# Fitting a nanobody to the S1 domain of polyribonucleotide nucleotidyltransferase

A surface that mixes exposed aromatic rings with acidic and basic side chains poses a chemical problem: a binder has to cover the greasy parts without stranding the nearby charges away from water. The site here, on the S1 motif domain of polyribonucleotide nucleotidyltransferase from Koribacter versatilis, was such a surface.

Target sequence: GKTYLGTVTRLADFGAFVEILPGTDGLLHISEVAEHRIKDVKDELHEGDQVLVKVLAVDGNRIKLSRK

Starting nanobody (VHH): QVQLVESGGGLVQAGGSLRLSCAASGRTSSIQLIGWYRQAPGKQRELVAAIVGEDDTMYGDFVKGRFTISRGNAKNTVYLQMNSLSVEDTAVYYCAAGISYRALKYYDRADAIEYWGQGTQVTVSS

Predicted structure:
Amino acid sequence: GKTYLGTVTRLADFGAFVEILPGTDGLLHISEVAEHRIKDVKDELHEGDQVLVKVLAVDGNRIKLSRK
Amino acid sequence: QVQLVESGGGLVQAGGSLRLSCAASGRTSSIQLIGWYRQAPGKQRELVAAIVGEDDTMYGDFVKGRFTISRGNAKNTVYLQMNSLSVEDTAVYYCAAGISYRALKYYDRADAIEYWGQGTQVTVSS
């Protein structure tokens, strides 16, 4: 499926890394966190949070995620 | 498989500016992040600035708006414009590139980054 309940493993200025399967992380880009513009990822997400994310694309070993 | 060559280092007076260049060659399409790290004597190598993916930029906290990372016309060249330099900016500056997801995830840790240039000395005199 394209939707997973993932766990935030690390925050960065450009987004959050979310583990969607054991050993498998995707990147939830800051532009994909919410429908409204986000100034700082740390205002919306914290390490350890469980978030429902959709896989937008797989580009090599990069998994692009969205909450939209 | 990725080669990085820095240029532009040197001696500069406090308050001055320098522009560092890095040319990447080899399998550059695999690069997930490219940027600049620095190491002063006796200190750990620390992030200065990086470009992640196409256009996401990030800076170390100490930069405070003084430095700007950018790409050249060819995407295989990156620049670091350093303004308002102080003695505390004296260090060897390394171009570095990460190709793995680990490098992207842990971009602030030098031990996660796979490819390094030989470094260019920047010395800021008072």
């Amino acid at each position: 499926g394209k939707t997973y309940l993932g766990t935030v493993t690390r925050l960065a200025d450009f987004g959050a890394f979310v583990e969607i399967l054991p050993g498998t992380d995707g990147l939830l880009h800051i532009s994909e966190v919410a429908e409204h513009r986000i100034k700082d990822v740390k205002d919306e997400l914290h390490e350890g949070d469980q978030v429902l994310v959709k896989v937008l694309a797989v580009d090599g070993n990069r998994i692009k995620l969205s909450r939209k | 498989q990725v080669q990085l060559v820095e240029s532009g280092g040197g001696l500069v007076q406090a308050g001055g500016s320098l522009r560092l260049s890095c040319a990447a060659s080899g399998r550059t399409s695999s690069i997930q992040l490219i940027g600049w790290y620095r190491q002063a004597p006796g200190k750990q190598r620390e992030l200065v600035a990086a470009i992640v993916g196409e256009d996401d930029t990030m800076y170390g906290d100490f930069v405070k708006g003084r430095f700007t990372i950018s790409r050249g016309n060819a995407k295989n060249t990156v620049y670091l414009q350093m303004n308002s330099l102080s003695v505390e900016d004296t260090a060897v500056y390394y171009c570095a590139a990460g190709i793995s997801y680990r490098a992207l995830k842990y971009y602030d840790r030098a031990d996660a980054i796979e490819y390094w240039g030989q470094g260019t000395q920047v010395t800021v005199s008072s």

All structures were modelled, so every effect on binding is a prediction and not a measurement. Numbering is sequential along each chain and follows no antibody scheme.

In the starting model, the binder's CDR1 met target R62, CDR2 lay against target F14 and H29, and CDR3 covered a patch including target R10, F17 and D25. Each round mutated the best design so far, called the parent.

## Round 1: D56Y, K105E and Y106D

D56Y in CDR2, with K105E and Y106D in CDR3, was predicted to impair binding severely. In the parent, D56 hydrogen-bonded to target H29, Y106 lay against target R10, and K105 formed a salt bridge with target D25 and hydrogen bonds with target T9 and R10. The variant could not be placed reliably, so its contacts were unknown, although reversing the charge beside target D25 was a plausible cause.

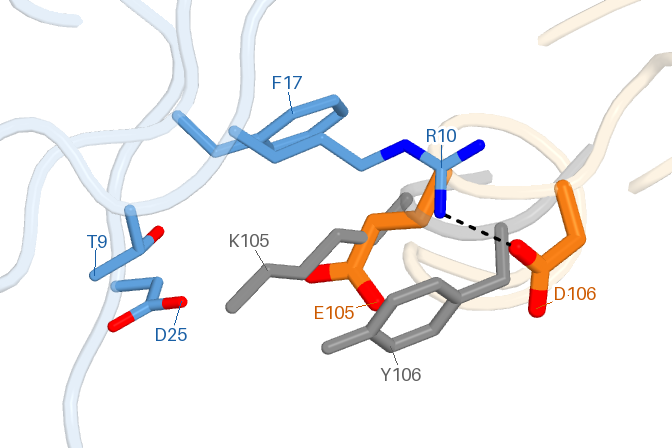
Binder mutations K105E and Y106D, with old side chains in gray, new ones in orange, and target T9, R10, F17 and D25 in blue. Each close-up shows one of several predicted models, with close polar atoms joined by dashes; the text follows the consensus of the predictions, so the two can differ.

## Round 2: Y101I

Y101I in CDR3 came out ahead in the prediction and was carried forward. The tyrosine had touched target F17, D25, G26 and R62 and hydrogen-bonded to the target backbone at G26 and L27. Isoleucine kept only the packing against F17 and D25. Perhaps an aliphatic group fitted more easily, and the hydrogen bonds had not repaid the cost of taking a hydroxyl out of water.

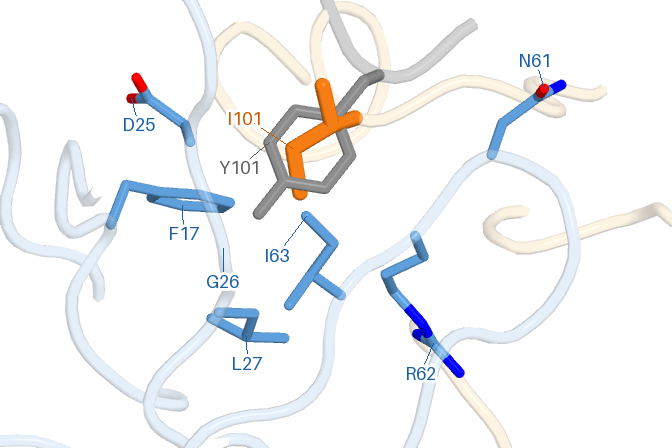
Binder mutation Y101I with target F17, D25, G26, L27 and R62.

## Round 3: Y107L

Y107L in CDR3 left predicted binding essentially unchanged, and the parent was kept. Leucine rested against target F14 as tyrosine had, suggesting that this contact did not require an aromatic ring.

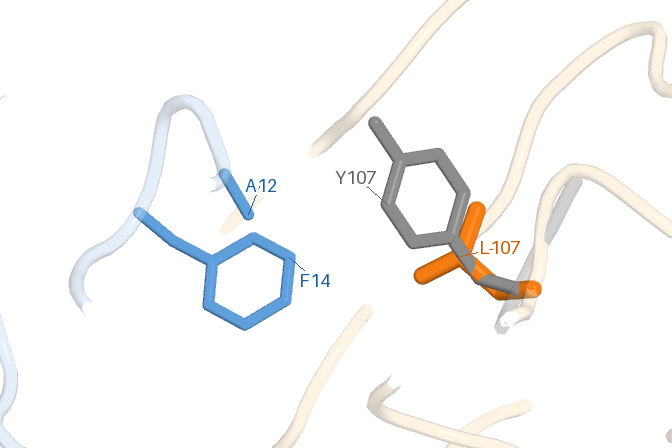
Binder mutation Y107L beside target A12 and F14.

## Round 4: S29F, I101L and Y107I

Combining S29F, I101L and Y107I gave a predicted loss. Binder position 29, in CDR1, had no persistent target contact in either form, and L101 touched target F17 and D25 just as isoleucine had. Binder I107, however, lost hold of target F14, and binder M58 no longer met target D13. These missing contacts may have explained the result, but no mutation was isolated.

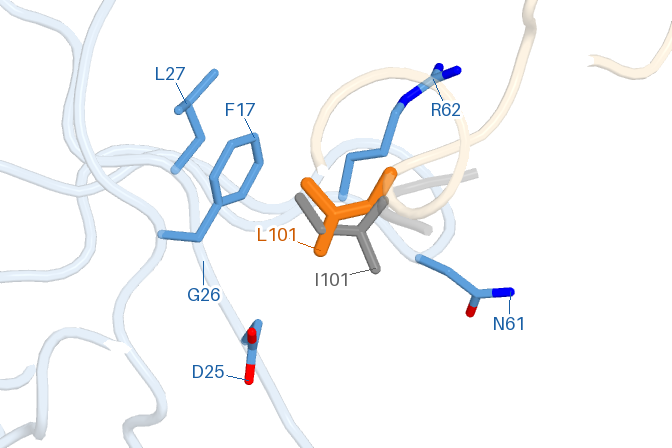
Binder mutation I101L near target F17, D25 and G26.

## Round 5: Q32W

With Q32W in CDR1, the modelled interaction got stronger, and the variant became the parent. Glutamine had hydrogen-bonded to target R62 and packed against it. Tryptophan gave up the bond and lay against both target R62 and L27. Its broad ring, well suited to an arginine's flat face, probably made up for that bond and for a lost contact between binder M58 and target D13.

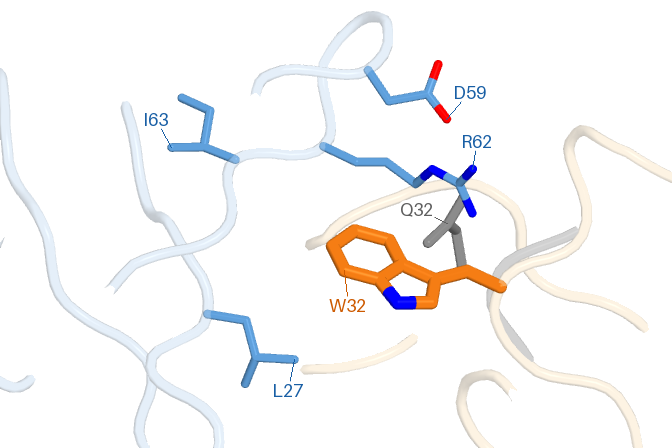
Binder mutation Q32W with target L27, D59, R62 and I63.

## Round 6: W32Q, M58E and I101M

The set W32Q, M58E and I101M was computed to be favorable, and all three were adopted. Binder Q32 regained its hydrogen bond to target R62. In CDR2, E58 stayed on target F14, though it brought a negative charge near target D13.

Binder M101 kept the contacts that isoleucine made in this parent, with target F17, D25 and G26, and extended to target N61 and R62. The backbone of binder I99 also gained a hydrogen bond to target N61. Methionine's flexible reach may have helped, but the gain belonged to the combination.

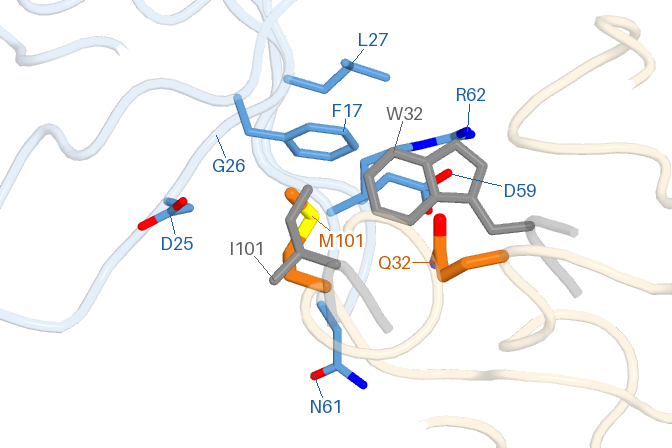
Binder mutations I101M and W32Q among target F17, D25, G26, N61 and R62.

## Round 7: G53Q, L104M and Y106D

G53Q, L104M and Y106D together came out far behind in the prediction. Binder position 53, in CDR2, went from grazing target R62 to grazing target L27. In CDR3, M104 kept target F17 but lost R62, while D106 replaced packing against target R10 with a salt bridge. Binder E58 also gained contact with target D13. These contacts did not explain so large a loss, and a new salt bridge was evidently no guarantee of a predicted gain.

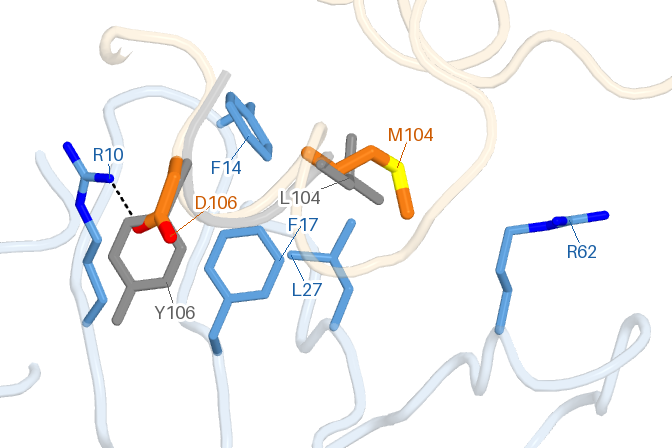
Binder mutations L104M and Y106D with target R10, F14, F17 and R62.

## Round 8: Q32N, E58M and Y107I

The modelled interaction got weaker with Q32N, E58M and Y107I. The shorter binder N32 touched target R62 without hydrogen-bonding to it, and binder I107 again failed to hold target F14. Binder M58 removed the like charge near target D13, but binder R109 now sat close to the similarly positive target R10. Isoleucine at 107, branched nearer the backbone than leucine, may have had the wrong shape to reach the ring.

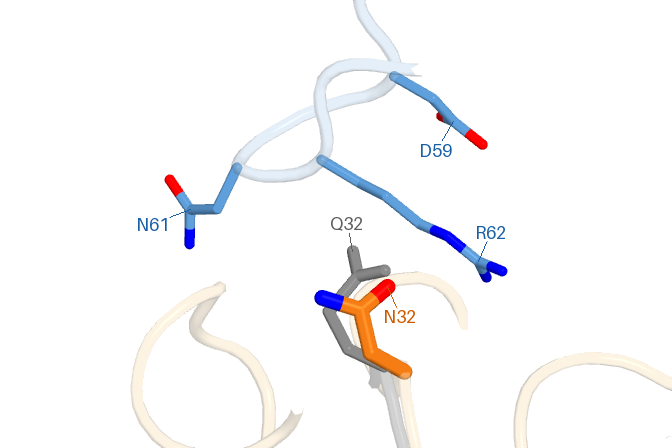
Binder mutation Q32N beside target D59, N61 and R62.

## Round 9: M101W

M101W alone produced a large predicted loss. Tryptophan retained target F17, D25, G26 and R62 and traded N61 for L27. Elsewhere, binder E58 gained packing and a hydrogen bond to the backbone of target D13, and binder Y107 reached target A12. The contacts offered no clear cause, but, as with tyrosine, a bulky rigid ring may have fitted this spot poorly.

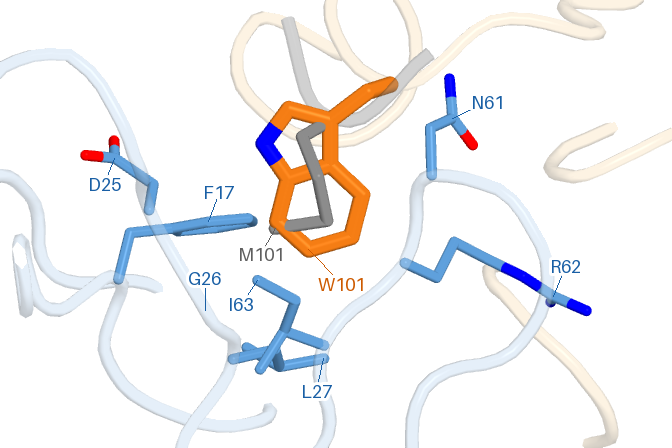
Binder mutation M101W among target F17, D25, G26, L27, N61 and R62.

## Round 10: D56Y and E58D

The CDR2 pair D56Y and E58D was computed to be strongly unfavorable. Binder Y56 stayed on target F14 but exchanged the hydrogen bond to target H29 for one to target D13. The shorter binder D58 lost steady contact with the target, while binder M101 picked up target L27. Losing the histidine bond, the packing at position 58, or both could have been responsible.

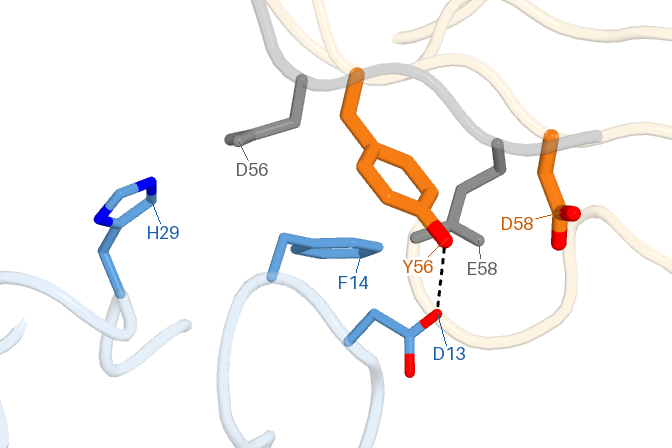
Binder mutations D56Y and E58D with target D13, F14 and H29.

## Round 11: Q32W and L104I

Q32W with L104I was predicted to improve binding, and both entered the parent. Binder W32 again replaced a hydrogen bond to target R62 with packing, while binder I104 kept target F17 and released R62. The backbone of binder S30 gained a hydrogen bond to that arginine, and binder E58 settled against target D13. Round 5 suggested a contribution from tryptophan, but the effect of L104I was not separated.

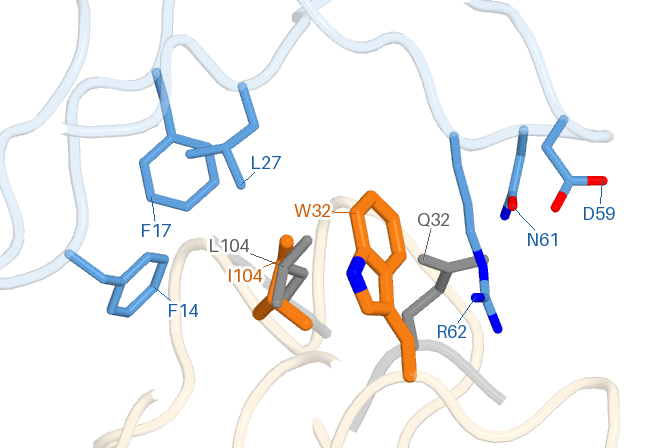
Binder mutations L104I and Q32W near target F14, F17, L27 and R62.

## Round 12: E58M and M101L

E58M and M101L came out behind in the prediction. Binder M58 kept target F14 but lost the packing against target D13, and binder L101 held target F17 and D25 without reaching G26. Relieving the apparent repulsion from target D13 seemingly did not compensate for the reduced packing.

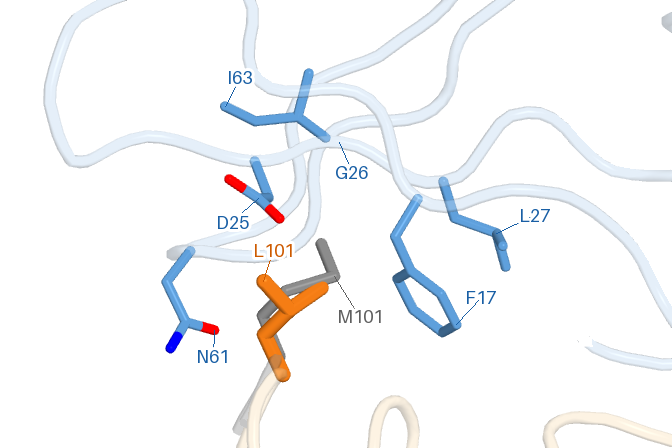
Binder mutation M101L with target F17, D25 and G26.

## Round 13: M101H and I104L

With M101H and I104L, the modelled interaction became much weaker. Binder H101 kept methionine's packing partners and added a hydrogen bond to target D25. Binder L104 and Y107 gained target F14 and A12, respectively, but the bond from binder S30 to target R62 disappeared. Since leucine had served at 104 in earlier parents, the polar ring at 101 was the likelier cause, though it was not tested alone.

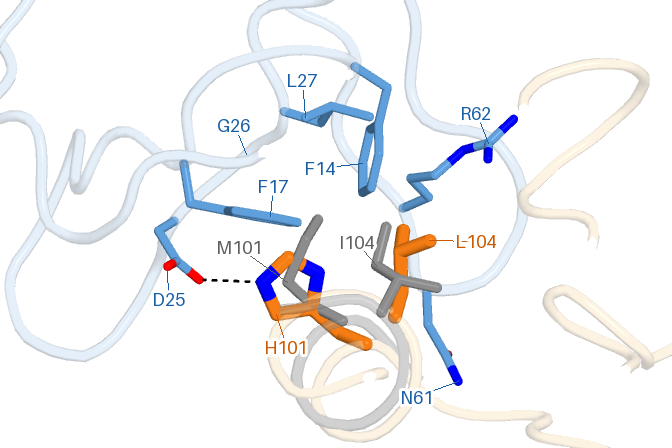
Binder mutations M101H and I104L among target F14, F17, D25, G26 and R62.

## Round 14: K105Y

K105Y was predicted to impair binding greatly. The binder's lysine had paired with target D25, packed against target R10 and F17, and hydrogen-bonded to target T9 and, through its own backbone, to R10. The tyrosine variant gave no trustworthy bound arrangement. Presumably a neutral ring could not replace a flexible chain with a positive tip.

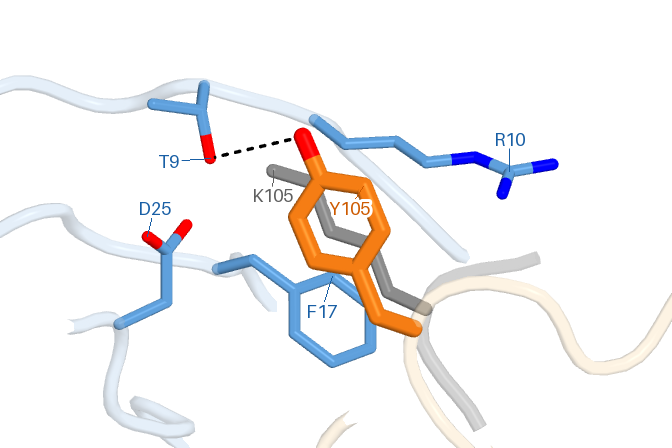
Binder mutation K105Y beside target T9, R10, F17 and D25.

## Round 15: S30G, K105E and Y106F

S30G, K105E and Y106F brought a large predicted loss. Binder G30 preserved the backbone bond to target R62, and binder F106 still lay against target R10. Binder E105 kept the hydrogen bonds to target T9 and R10, but lost its packing on R10 and set a negative charge beside target D25. Turning a salt bridge into a repulsion was the most likely explanation.

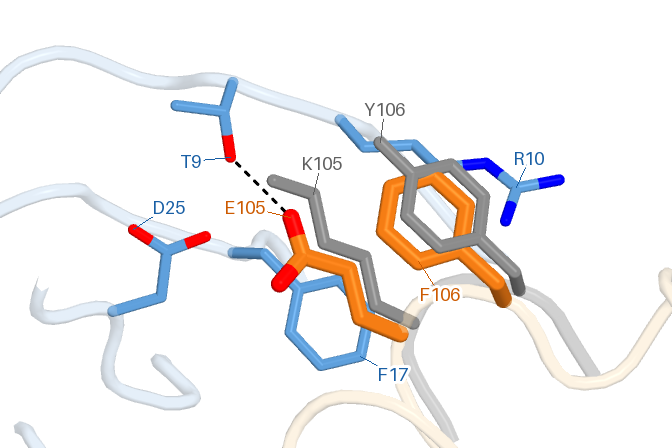
Binder mutations K105E and Y106F with target T9, R10, F17 and D25.

## Round 16: D56Y

On its own, D56Y was computed to be highly unfavorable. Tyrosine packed against target F14, H29 and I30 but lacked aspartate's hydrogen bond to H29. This suggested that a small acidic partner for the histidine mattered more than added surface, and that D56Y had contributed to the losses in rounds 1 and 10.

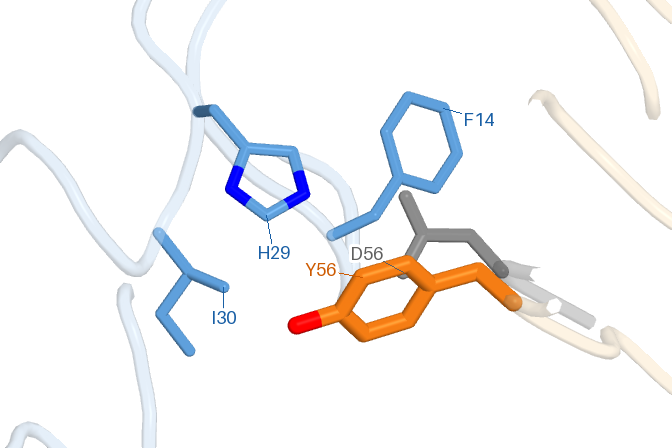
Binder mutation D56Y near target F14, H29 and I30.

## Round 17: I31W

I31W in CDR1 weakened the modelled interaction. Both side chains only brushed target R62, so the contacts did not explain the difference.

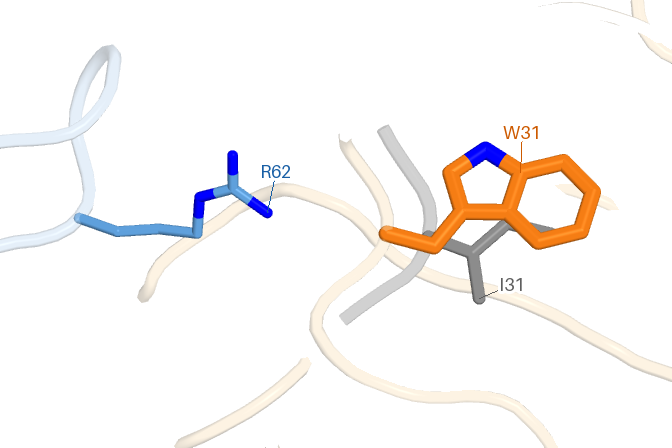
Binder mutation I31W beside target R62.

## Round 18: W32M and M101L

W32M with M101L fell far behind the parent in the prediction. Binder M32 touched target N61 and R62, but the backbone bond from binder S30 to R62 was lost, and binder L101 again missed target G26. The tryptophan may have helped hold CDR1 against the arginine, although the two effects could not be separated.

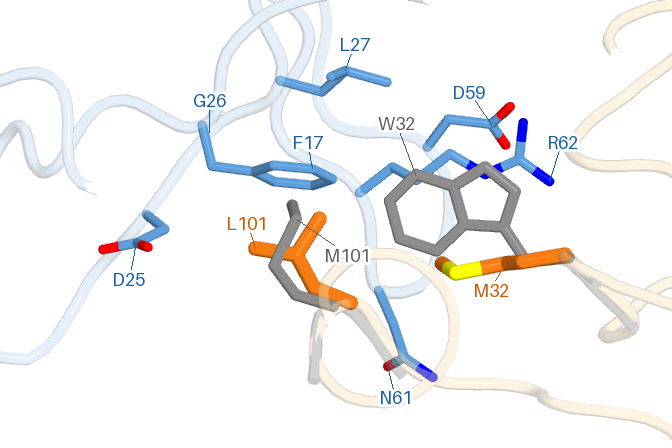
Binder mutations M101L and W32M among target F17, D25, G26, N61 and R62.

## The final design: Q32W, M58E, Y101M and L104I

The best design was the parent established in round 11. It was predicted to bind far better than the starting nanobody, and its interface was modelled with confidence.

Final sequence: QVQLVESGGGLVQAGGSLRLSCAASGRTSSIWLIGWYRQAPGKQRELVAAIVGEDDTEYGDFVKGRFTISRGNAKNTVYLQMNSLSVEDTAVYYCAAGISMRAIKYYDRADAIEYWGQGTQVTVSS

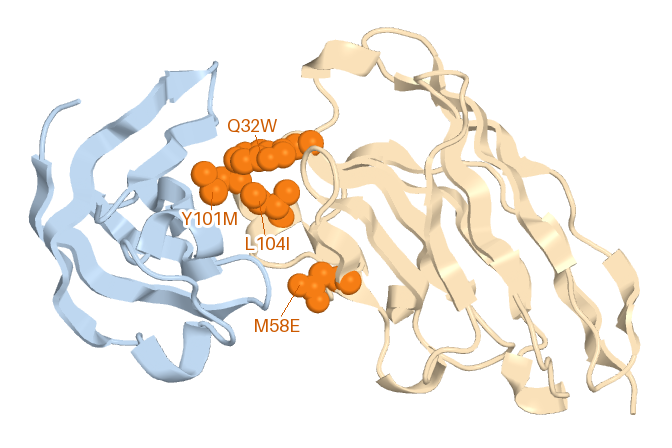
The whole final complex, with the target in pale blue, the binder in pale orange, and side chains that differ from the start as orange spheres.

## What this target wants from a binder

The predictions favored keeping specific polar partners: binder K105 against target T9, R10 and D25, and binder D56 against target H29. Tyrosine at either position was very costly, as was every combination containing K105E. Binder D108 paired with target R10 and binder V52 touched target F14, but neither was varied.

Around these residues, the predictions favored well-shaped packing. Over target F17, the best design placed a flexible methionine at binder position 101 and an aliphatic residue at 104. Target R62 was met by the broad ring of binder W32 and the backbone of S30, and target R10 by binder Y106. Target F14 was covered by binder E58, tolerated despite the nearby target D13, and by tyrosine or leucine at binder position 107.

The predictions argued against rings at binder position 101 and tryptophan at 31. Leucine at 101, aspartate at 58 or 106 and isoleucine at 107 also appeared only in losing designs, though always alongside other mutations. Overall, matching charge and shape was favored over simply adding contacts.